Designing a minibinder against ribosomal protein bS6

The starting design is a helical minibinder of 94 residues, modelled against small ribosomal subunit protein bS6 from Chloroflexota.

Target: MANSDLREYELVFIVQPEMDEQGVAAINDRVGQIVNAQSGSITTTEMWGRRALAYPIGKFFEGQYVLHRFQMLPEAAGEIDRLLRFNENVIRYLLIRTDE

Starting design: SRRAEVLRKVVIKAYKQIKKLFEEGKLNEEEFLKNVLILLRSLKDEEPDPKKVAKEFLEFLKAVKFESKAVEKEVRKILKNAGKEFIKEVKKLQ

Predicted complex (target, then binder):
């Protein structure tokens, strides 16, 4: 009924290279939980694997890139931000609204 | 902080421009991700220095190998404009 309020997003984040596949999956699951709780759905998830960084971040010279595309209510944006900001294994992230 | 919020908005705008180049096939995956990382570099800083950020956008771009020189010029313009915008917007916070 209120699906006209859904907005389109992309989320890119970079995970430190030592996190195993299960750890990355856990982050993805938590993103999905937040999105689904806000009447949204994950459209795509792209895991581009371990890639060299353009510059080192602390002691890391590599990172694992994840890209999500999804729809959700904009009210959840803060919750996604807090999830990733406080995850010590997430090197960098950016949440982008794409249907502007 | 207020500077960090301004930087995030500037970075989102630049990301969309870079993403458009990628969707048009002008950037390969490596080129795209390296430029995204340049944009994200200073988002962790609570008080990013606008002149330093603007300089670093262009300095780290030198480490990215582009297949097309024309596309490299497009990306350099995007990053240069993002840096200028960040400087300008921080001045408005006064």
């Amino acid at each position: 009924m209120a699906n006209s309020d859904l907005r389109e997003y992309e989320l890119v984040f970079i995970v430190q290279p030592e996190m195993d596949e299960q750890g990355v999956a856990a982050i993805n699951d938590r993103v999905g939980q937040i999105v689904n709780a806000q009447s949204g759905s994950i459209t795509t998830t792209e895991m581009w694997g371990r890639r060299a960084l353009a510059y080192p971040i602390g002691k890391f010279f590599e990172g694992q890139y994840v890209l999500h595309r999804f729809q959700m209510l904009p009210e959840a944006a803060g919750e996604i931000d807090r999830l990733l900001r406080f995850n010590e294994n997430v090197i960098r992230y950016l949440l982008i609204r794409t249907d502007e | 902080s207020r500077r960090a919020e301004v930087l995030r908005k500037v970075v989102i705008k630049a990301y969309k421009q870079i993403k458009k180049l990628f969707e048009e096939g002008k950037l390969n995956e490596e080129e795209f991700l390296k430029n995204v990382l340049i944009l994200l570099r200073s988002l962790k800083d609570e008080e990013p220095d606008p002149k330093k950020v603007a300089k670093e956008f262009l300095e780290f771009l030198k480490a990215v190998k582009f297949e097309s020189k024309a596309v490299e010029k497009e990306v350099r313009k995007i990053l240069k404009n993002a840096g200028k915008e960040f400087i300008k917007e921080v001045k408005k916070l006064q």

Residues belong to the binder unless marked as the target's. Helix 1 rests I12 and Y15 on target L94 and I96. Helix 2 runs from target W48 and R51 past Y55 to R92, and helix 3 adds F60 against target Y55. Every structure and outcome here comes from a model prediction, not an experiment.

1. Problem: Rank L33F with I38F against the starting design: which is predicted to bind more strongly? Solution: The starting design. L33 in helix 2 nestles against target W48, R51 and Y65, while I38 grazes target Y55. Two larger rings may crowd this face, but the mutant has no reliable pose to confirm it.

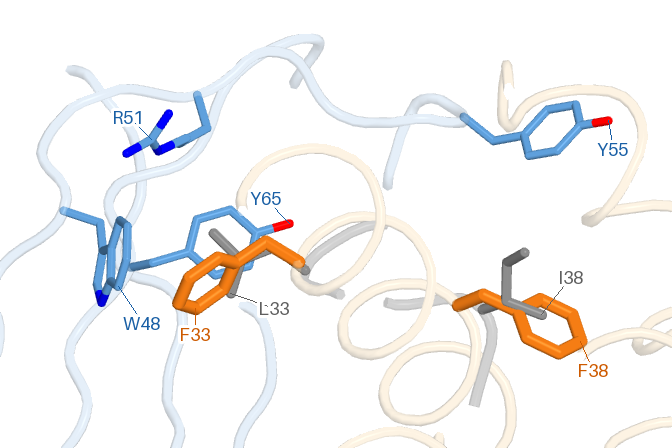
L33F and I38F near target W48, R51, Y55 and Y65, with old side chains gray, new ones orange and target residues blue. These views use one predicted model apiece and draw its polar contacts as dashes; the text goes by what most predictions agree on, which may be fewer bonds.

2. Problem: Which way does predicted binding move with Y15F and F60Q? Solution: Sharply downward. Y15F removes the hydroxyl that hydrogen-bonds to target E10, and F60Q removes the ring against target Y55. The model cannot place the mutant with confidence, and either loss could matter.

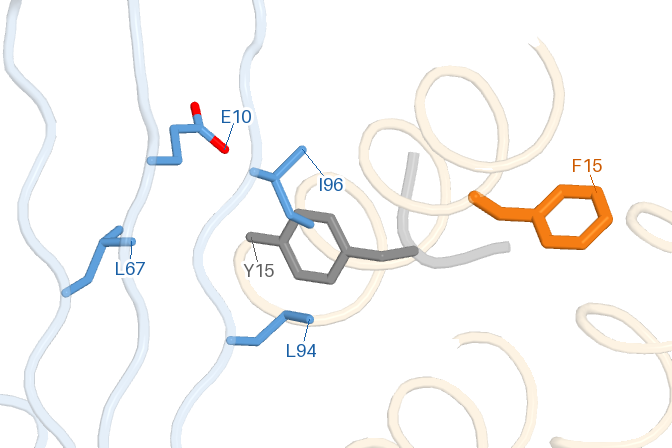
Y15F near target E10, L94 and I96.

3. Problem: Should Y15F with F60W go into affinity maturation? Solution: No; predicted binding is far weaker. The pose is again uncertain, although position 60 stays aromatic. The missing hydroxyl is a shared suspect, but tryptophan may also be too bulky.

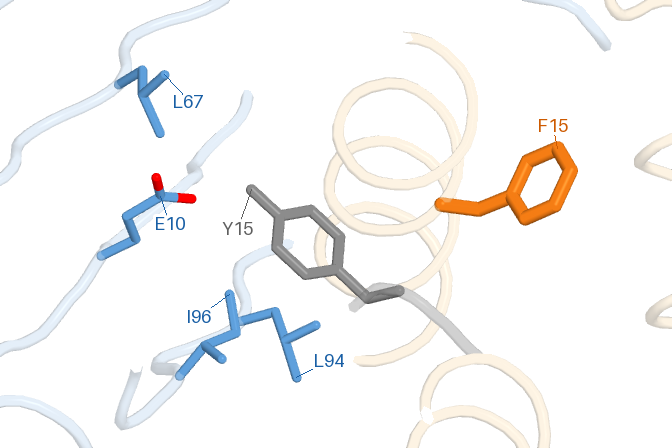
Y15F overlaid on the earlier pose, near target E10, L94 and I96.

4. Problem: How does N35T with F60H rank against the starting design? Solution: The mutant is predicted to bind far more strongly. H60 still lies against target Y55, and position 35 in helix 2 makes no lasting target contact before or after. K34 and I38 gain packing on target A52 and A54 respectively, while F22 leaves target W48. Helix 2 may seat better, though neither replacement can be credited alone. Both carry forward into the best design so far.

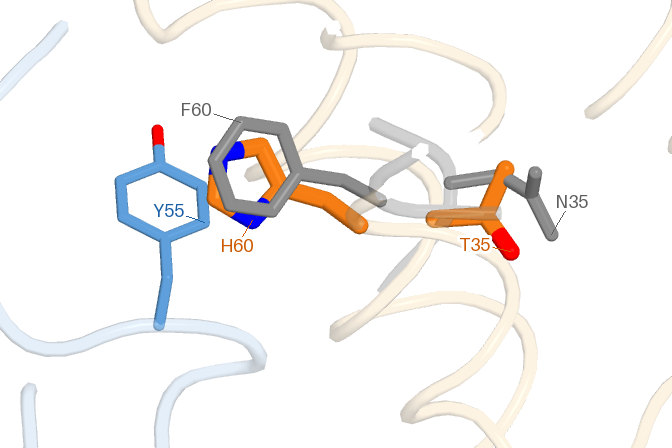
F60H and N35T, with target Y55.

5. Problem: Where do E29M and L33Y take predicted binding? Solution: Steeply down. E29 in helix 2 forms a salt bridge with target R51 and a hydrogen bond with target W48. Methionine cannot supply that charge, and tyrosine adds polar bulk at 33. No dependable pose separates these effects.

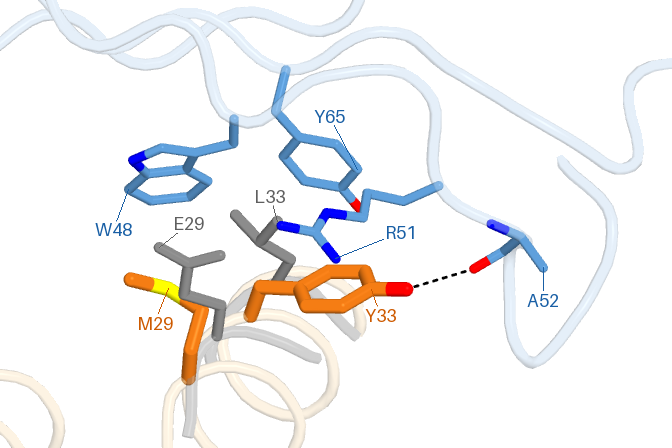
L33Y and E29M near target W48, R51 and Y65.

6. Problem: Do E23K and L37G belong in the maturation round? Solution: Yes; they greatly boost predicted binding. E23K in helix 1 gives up a salt bridge to target R69. L37G in helix 2 trades packing on target I14, L53, Y55 and I57, and a backbone hydrogen bond, for glancing contact. However, L40 gains target I14 and Y93, and R41 hydrogen-bonds to the backbone of target P56. Less bulk may let the helix settle closer, though E23K could contribute. Both join the best design so far.

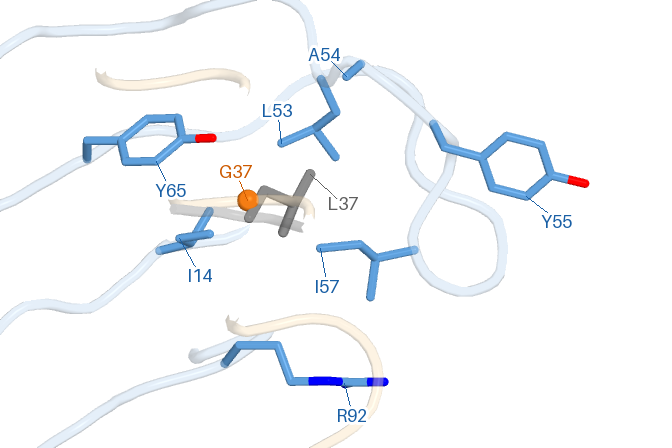
L37G near target I14, L53, Y55 and I57.

7. Problem: Which has the higher predicted affinity, L33I with H60L or the best design so far? Solution: The best design so far, by a wide margin. Both positions keep their partners, but K34 loses target A52, L40 loses target Y93 and R41 loses target I57. Altered side-chain shapes may unsettle helix 2.

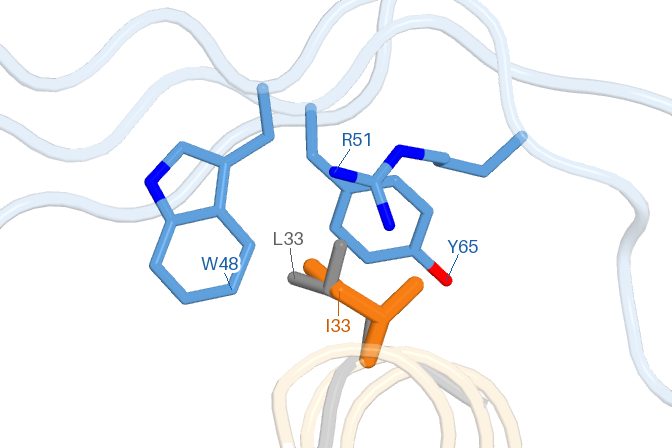
L33I near target W48, R51 and Y65.

8. Problem: In which direction do Y15R and E29Y move predicted binding? Solution: Far downward. Arginine might pair with target E10, but seems ill suited to target V12, L94 and I96, which Y15 covers. E29Y also removes the charge facing target R51. The mutant's pose is unresolved.

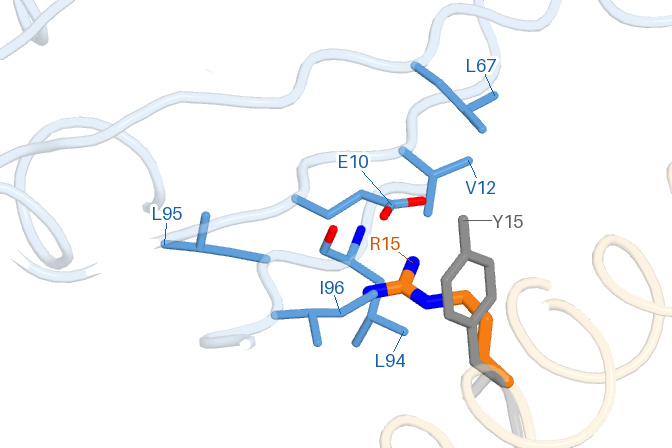
Y15R overlaid on the earlier pose, near target E10, V12, L94 and I96.

9. Problem: Should F22Y with G37A go into maturation? Solution: Optional; predicted binding seems unaffected. Y22 in helix 1 only brushes target W48, where F22 packed, and A37 remains in light contact. E29 gains a hydrogen bond to target W48, while L40 loses target I14 and its backbone bond to target R92. A methyl group seems tolerable at 37, but the pair is not kept.

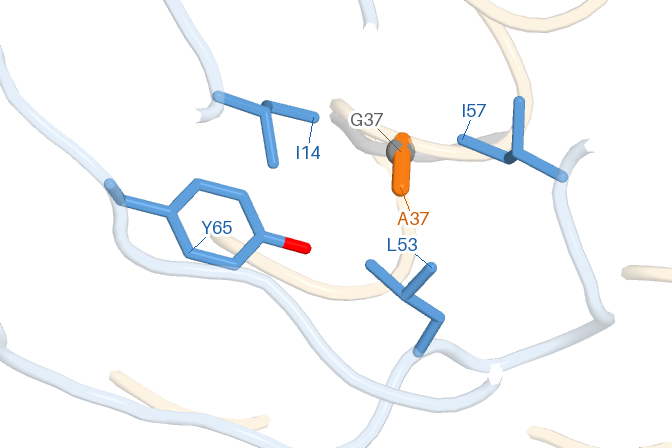
G37A near target I14, L53, I57 and Y65.

10. Problem: Rank E30R with V64D against the best design so far. Solution: The mutant's predicted binding is much weaker. Position 30 in helix 2 has no stable target partner either way, and loop residue 64 loses its light touch on target A54. Y15 slips off target V12 and L94. The charge changes may act indirectly; the contacts leave the cause unclear.

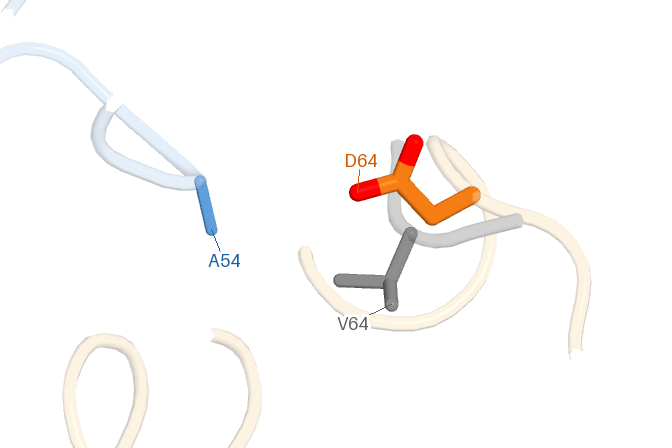
V64D near target A54.

11. Problem: Which way does predicted binding go with K34W and R41F? Solution: Strongly downward. In helix 2, W34 keeps target A54 but loses A52. F41 packs on target I14, L53, Y55 and R92, but the hydrogen bonds from position 41 to target P56 and R92 vanish, and Y15 loses packing. New nonpolar contact apparently fails to compensate.

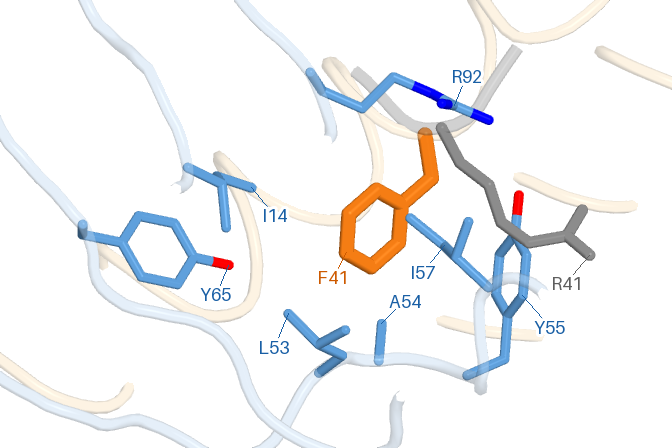
R41F near target I14, L53, Y55 and R92.

12. Problem: Are E30D and L40K worth taking into maturation? Solution: No; they badly undermine predicted binding. The binder adopts another pose, with D30 pairing with target R92 and K40 hydrogen-bonding to the backbone of target L95. L40 had covered target I14, Y93 and L94, a hydrophobic patch that probably disfavors a charge.

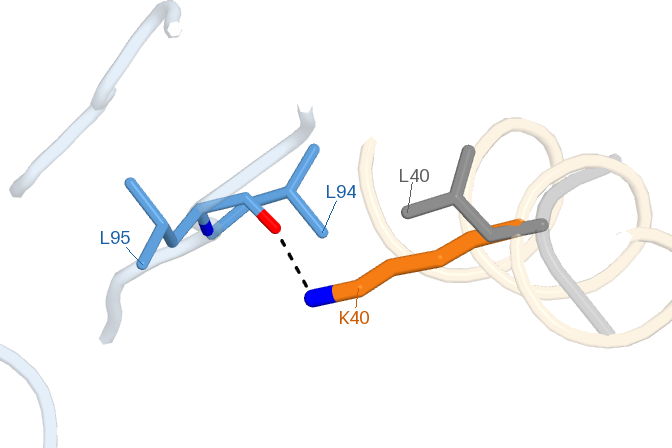
L40K near target L94 and L95, with the old binder overlaid on the new pose.

13. Problem: How does Y15L with E30Y compare with the best design so far? Solution: It is predicted to bind far less strongly. Leucine stays hydrophobic but cannot hydrogen-bond to target E10, and no trustworthy pose emerges. This fits a need for tyrosine at 15, although E30Y may share the blame.

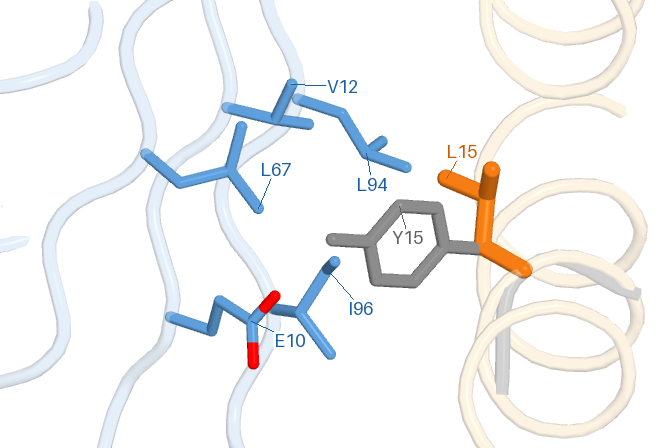
Y15L overlaid on the earlier pose, near target E10, V12, L94 and I96.

14. Problem: Does predicted binding rise, fall or stay flat with R41L and H60F? Solution: It falls steeply. L41 retains packing on target Y55 and I57, and F60 on target Y55, but the hydrogen bonds to target P56 and R92 go. Y15 and K34 also lose packing. As in mutant 11, arginine's polar reach may be missed, though restoring F60 could also hurt.

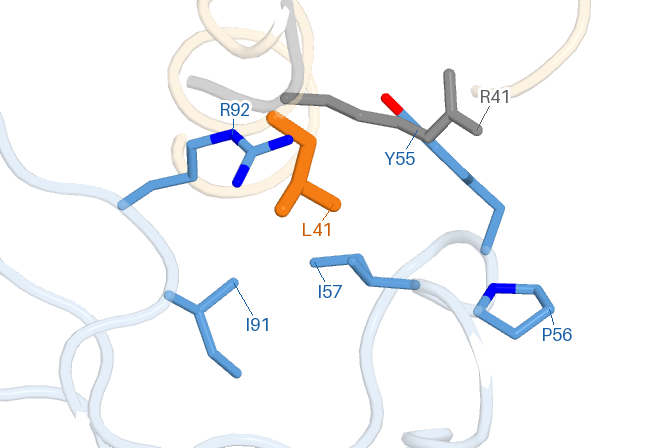
R41L near target Y55, P56, I57 and R92.

15. Problem: Should L33F with K34R enter maturation? Solution: No; predicted binding drops heavily. In a different pose, F33 abandons target W48, R51 and Y65 for target I14, R92, Y93 and L94. R34 finds no lasting partner, whereas K34 lay against target A52 and A54. Keeping the positive charge does not preserve the fit.

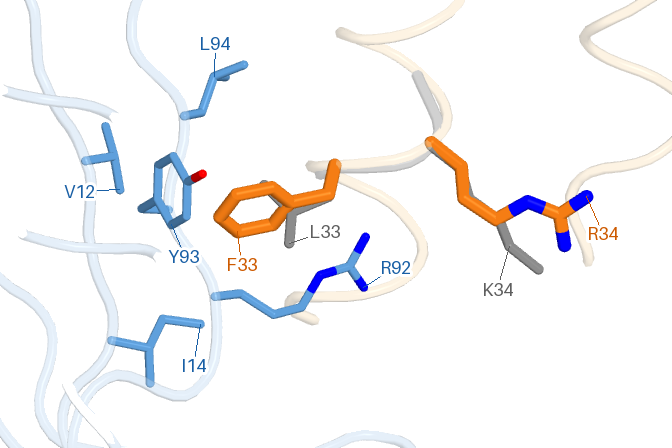
L33F and K34R near target I14, R92, Y93 and L94, with the old binder overlaid on the new pose.

16. Problem: Which is expected to bind more strongly, L43F with A63M or the best design so far? Solution: Neither; they look equivalent. F43 in helix 2 adds target Y93 to its contact with target L94, while position 63 in helix 3 still just skims target A54. L40 and R41 lose hydrogen bonds to target R92 and P56 respectively, perhaps offsetting the added packing. The pair is not kept.

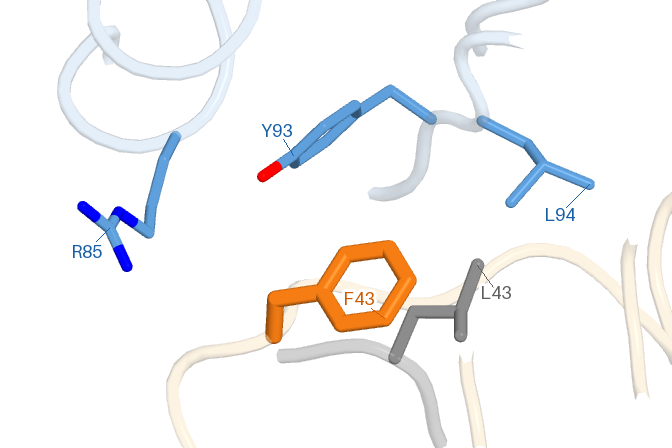
L43F near target Y93 and L94, with the old binder overlaid on the new pose.

17. Problem: Where does predicted binding move with L33F and K34M? Solution: Nowhere; it stays about flat, and neither is kept. F33 holds leucine's contacts and adds target L67, while M34 keeps target A54 but not A52. Phenylalanine can therefore fit at 33. Since mutant 15 differs only at 34, its loss points to arginine there, at least beside F33.

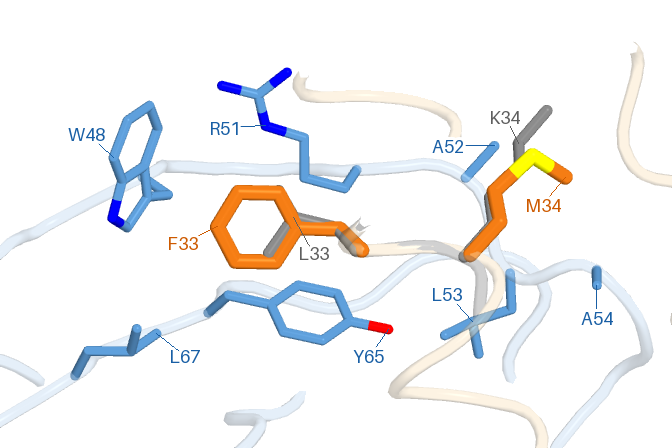
L33F and K34M near target W48, R51, A54, Y65 and L67.

18. Problem: Should E30I with F32I go into maturation? Solution: No; predicted binding is far weaker. I30 picks up target A52, and position 32 in helix 2 moves from target L67 to W48. The pose shifts, costing L33 its packing on target R51 and backbone bond to target Y65, and Y15 its packing on target L94. The new contacts seem to displace more useful ones.

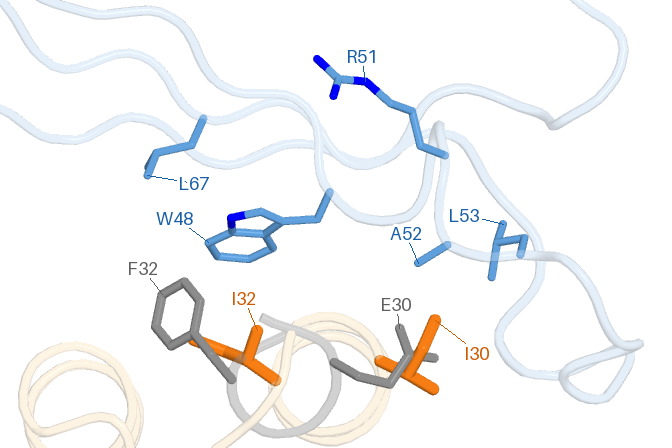
F32I and E30I near target W48, A52 and L67.

The best design overall is mutant 6, which carries E23K, N35T, L37G and F60H. It has a confidently modelled interface and is predicted to bind far more strongly than the start.

Final design: SRRAEVLRKVVIKAYKQIKKLFKEGKLNEEEFLKTVGILLRSLKDEEPDPKKVAKEFLEHLKAVKFESKAVEKEVRKILKNAGKEFIKEVKKLQ

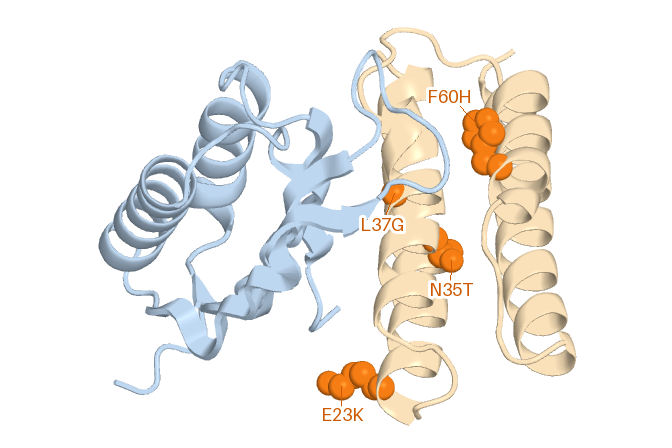
The final complex, with the target pale blue, the binder pale orange and side chains that differ from the start as orange spheres.

What does this target want from a binder? Because replacements come in pairs, preferences at single positions are inferences. The predictions favor nonpolar cover for the target strands: I12 on target L94 and I96, L40 on target I14, Y93 and L94, and F32 on target L67. Position 33 suits leucine, or phenylalanine beside M34, against target W48, R51 and Y65.

They also favor side chains that both pack and make polar contacts: Y15 at target E10, E29 at target R51, and R41 at the target's Y55 to I57 loop. Glycine or alanine suits 37, lysine or methionine suits 34, and histidine at 60, introduced with T35, suits target Y55.

The predictions argue against a charge at 40, arginine or tryptophan at 34, and replacing Y15, E29 or R41. Every mutant altering E30 also fares poorly, although its contacts do not show why. Above all, they disfavor extra contacts that displace helices 1 and 2.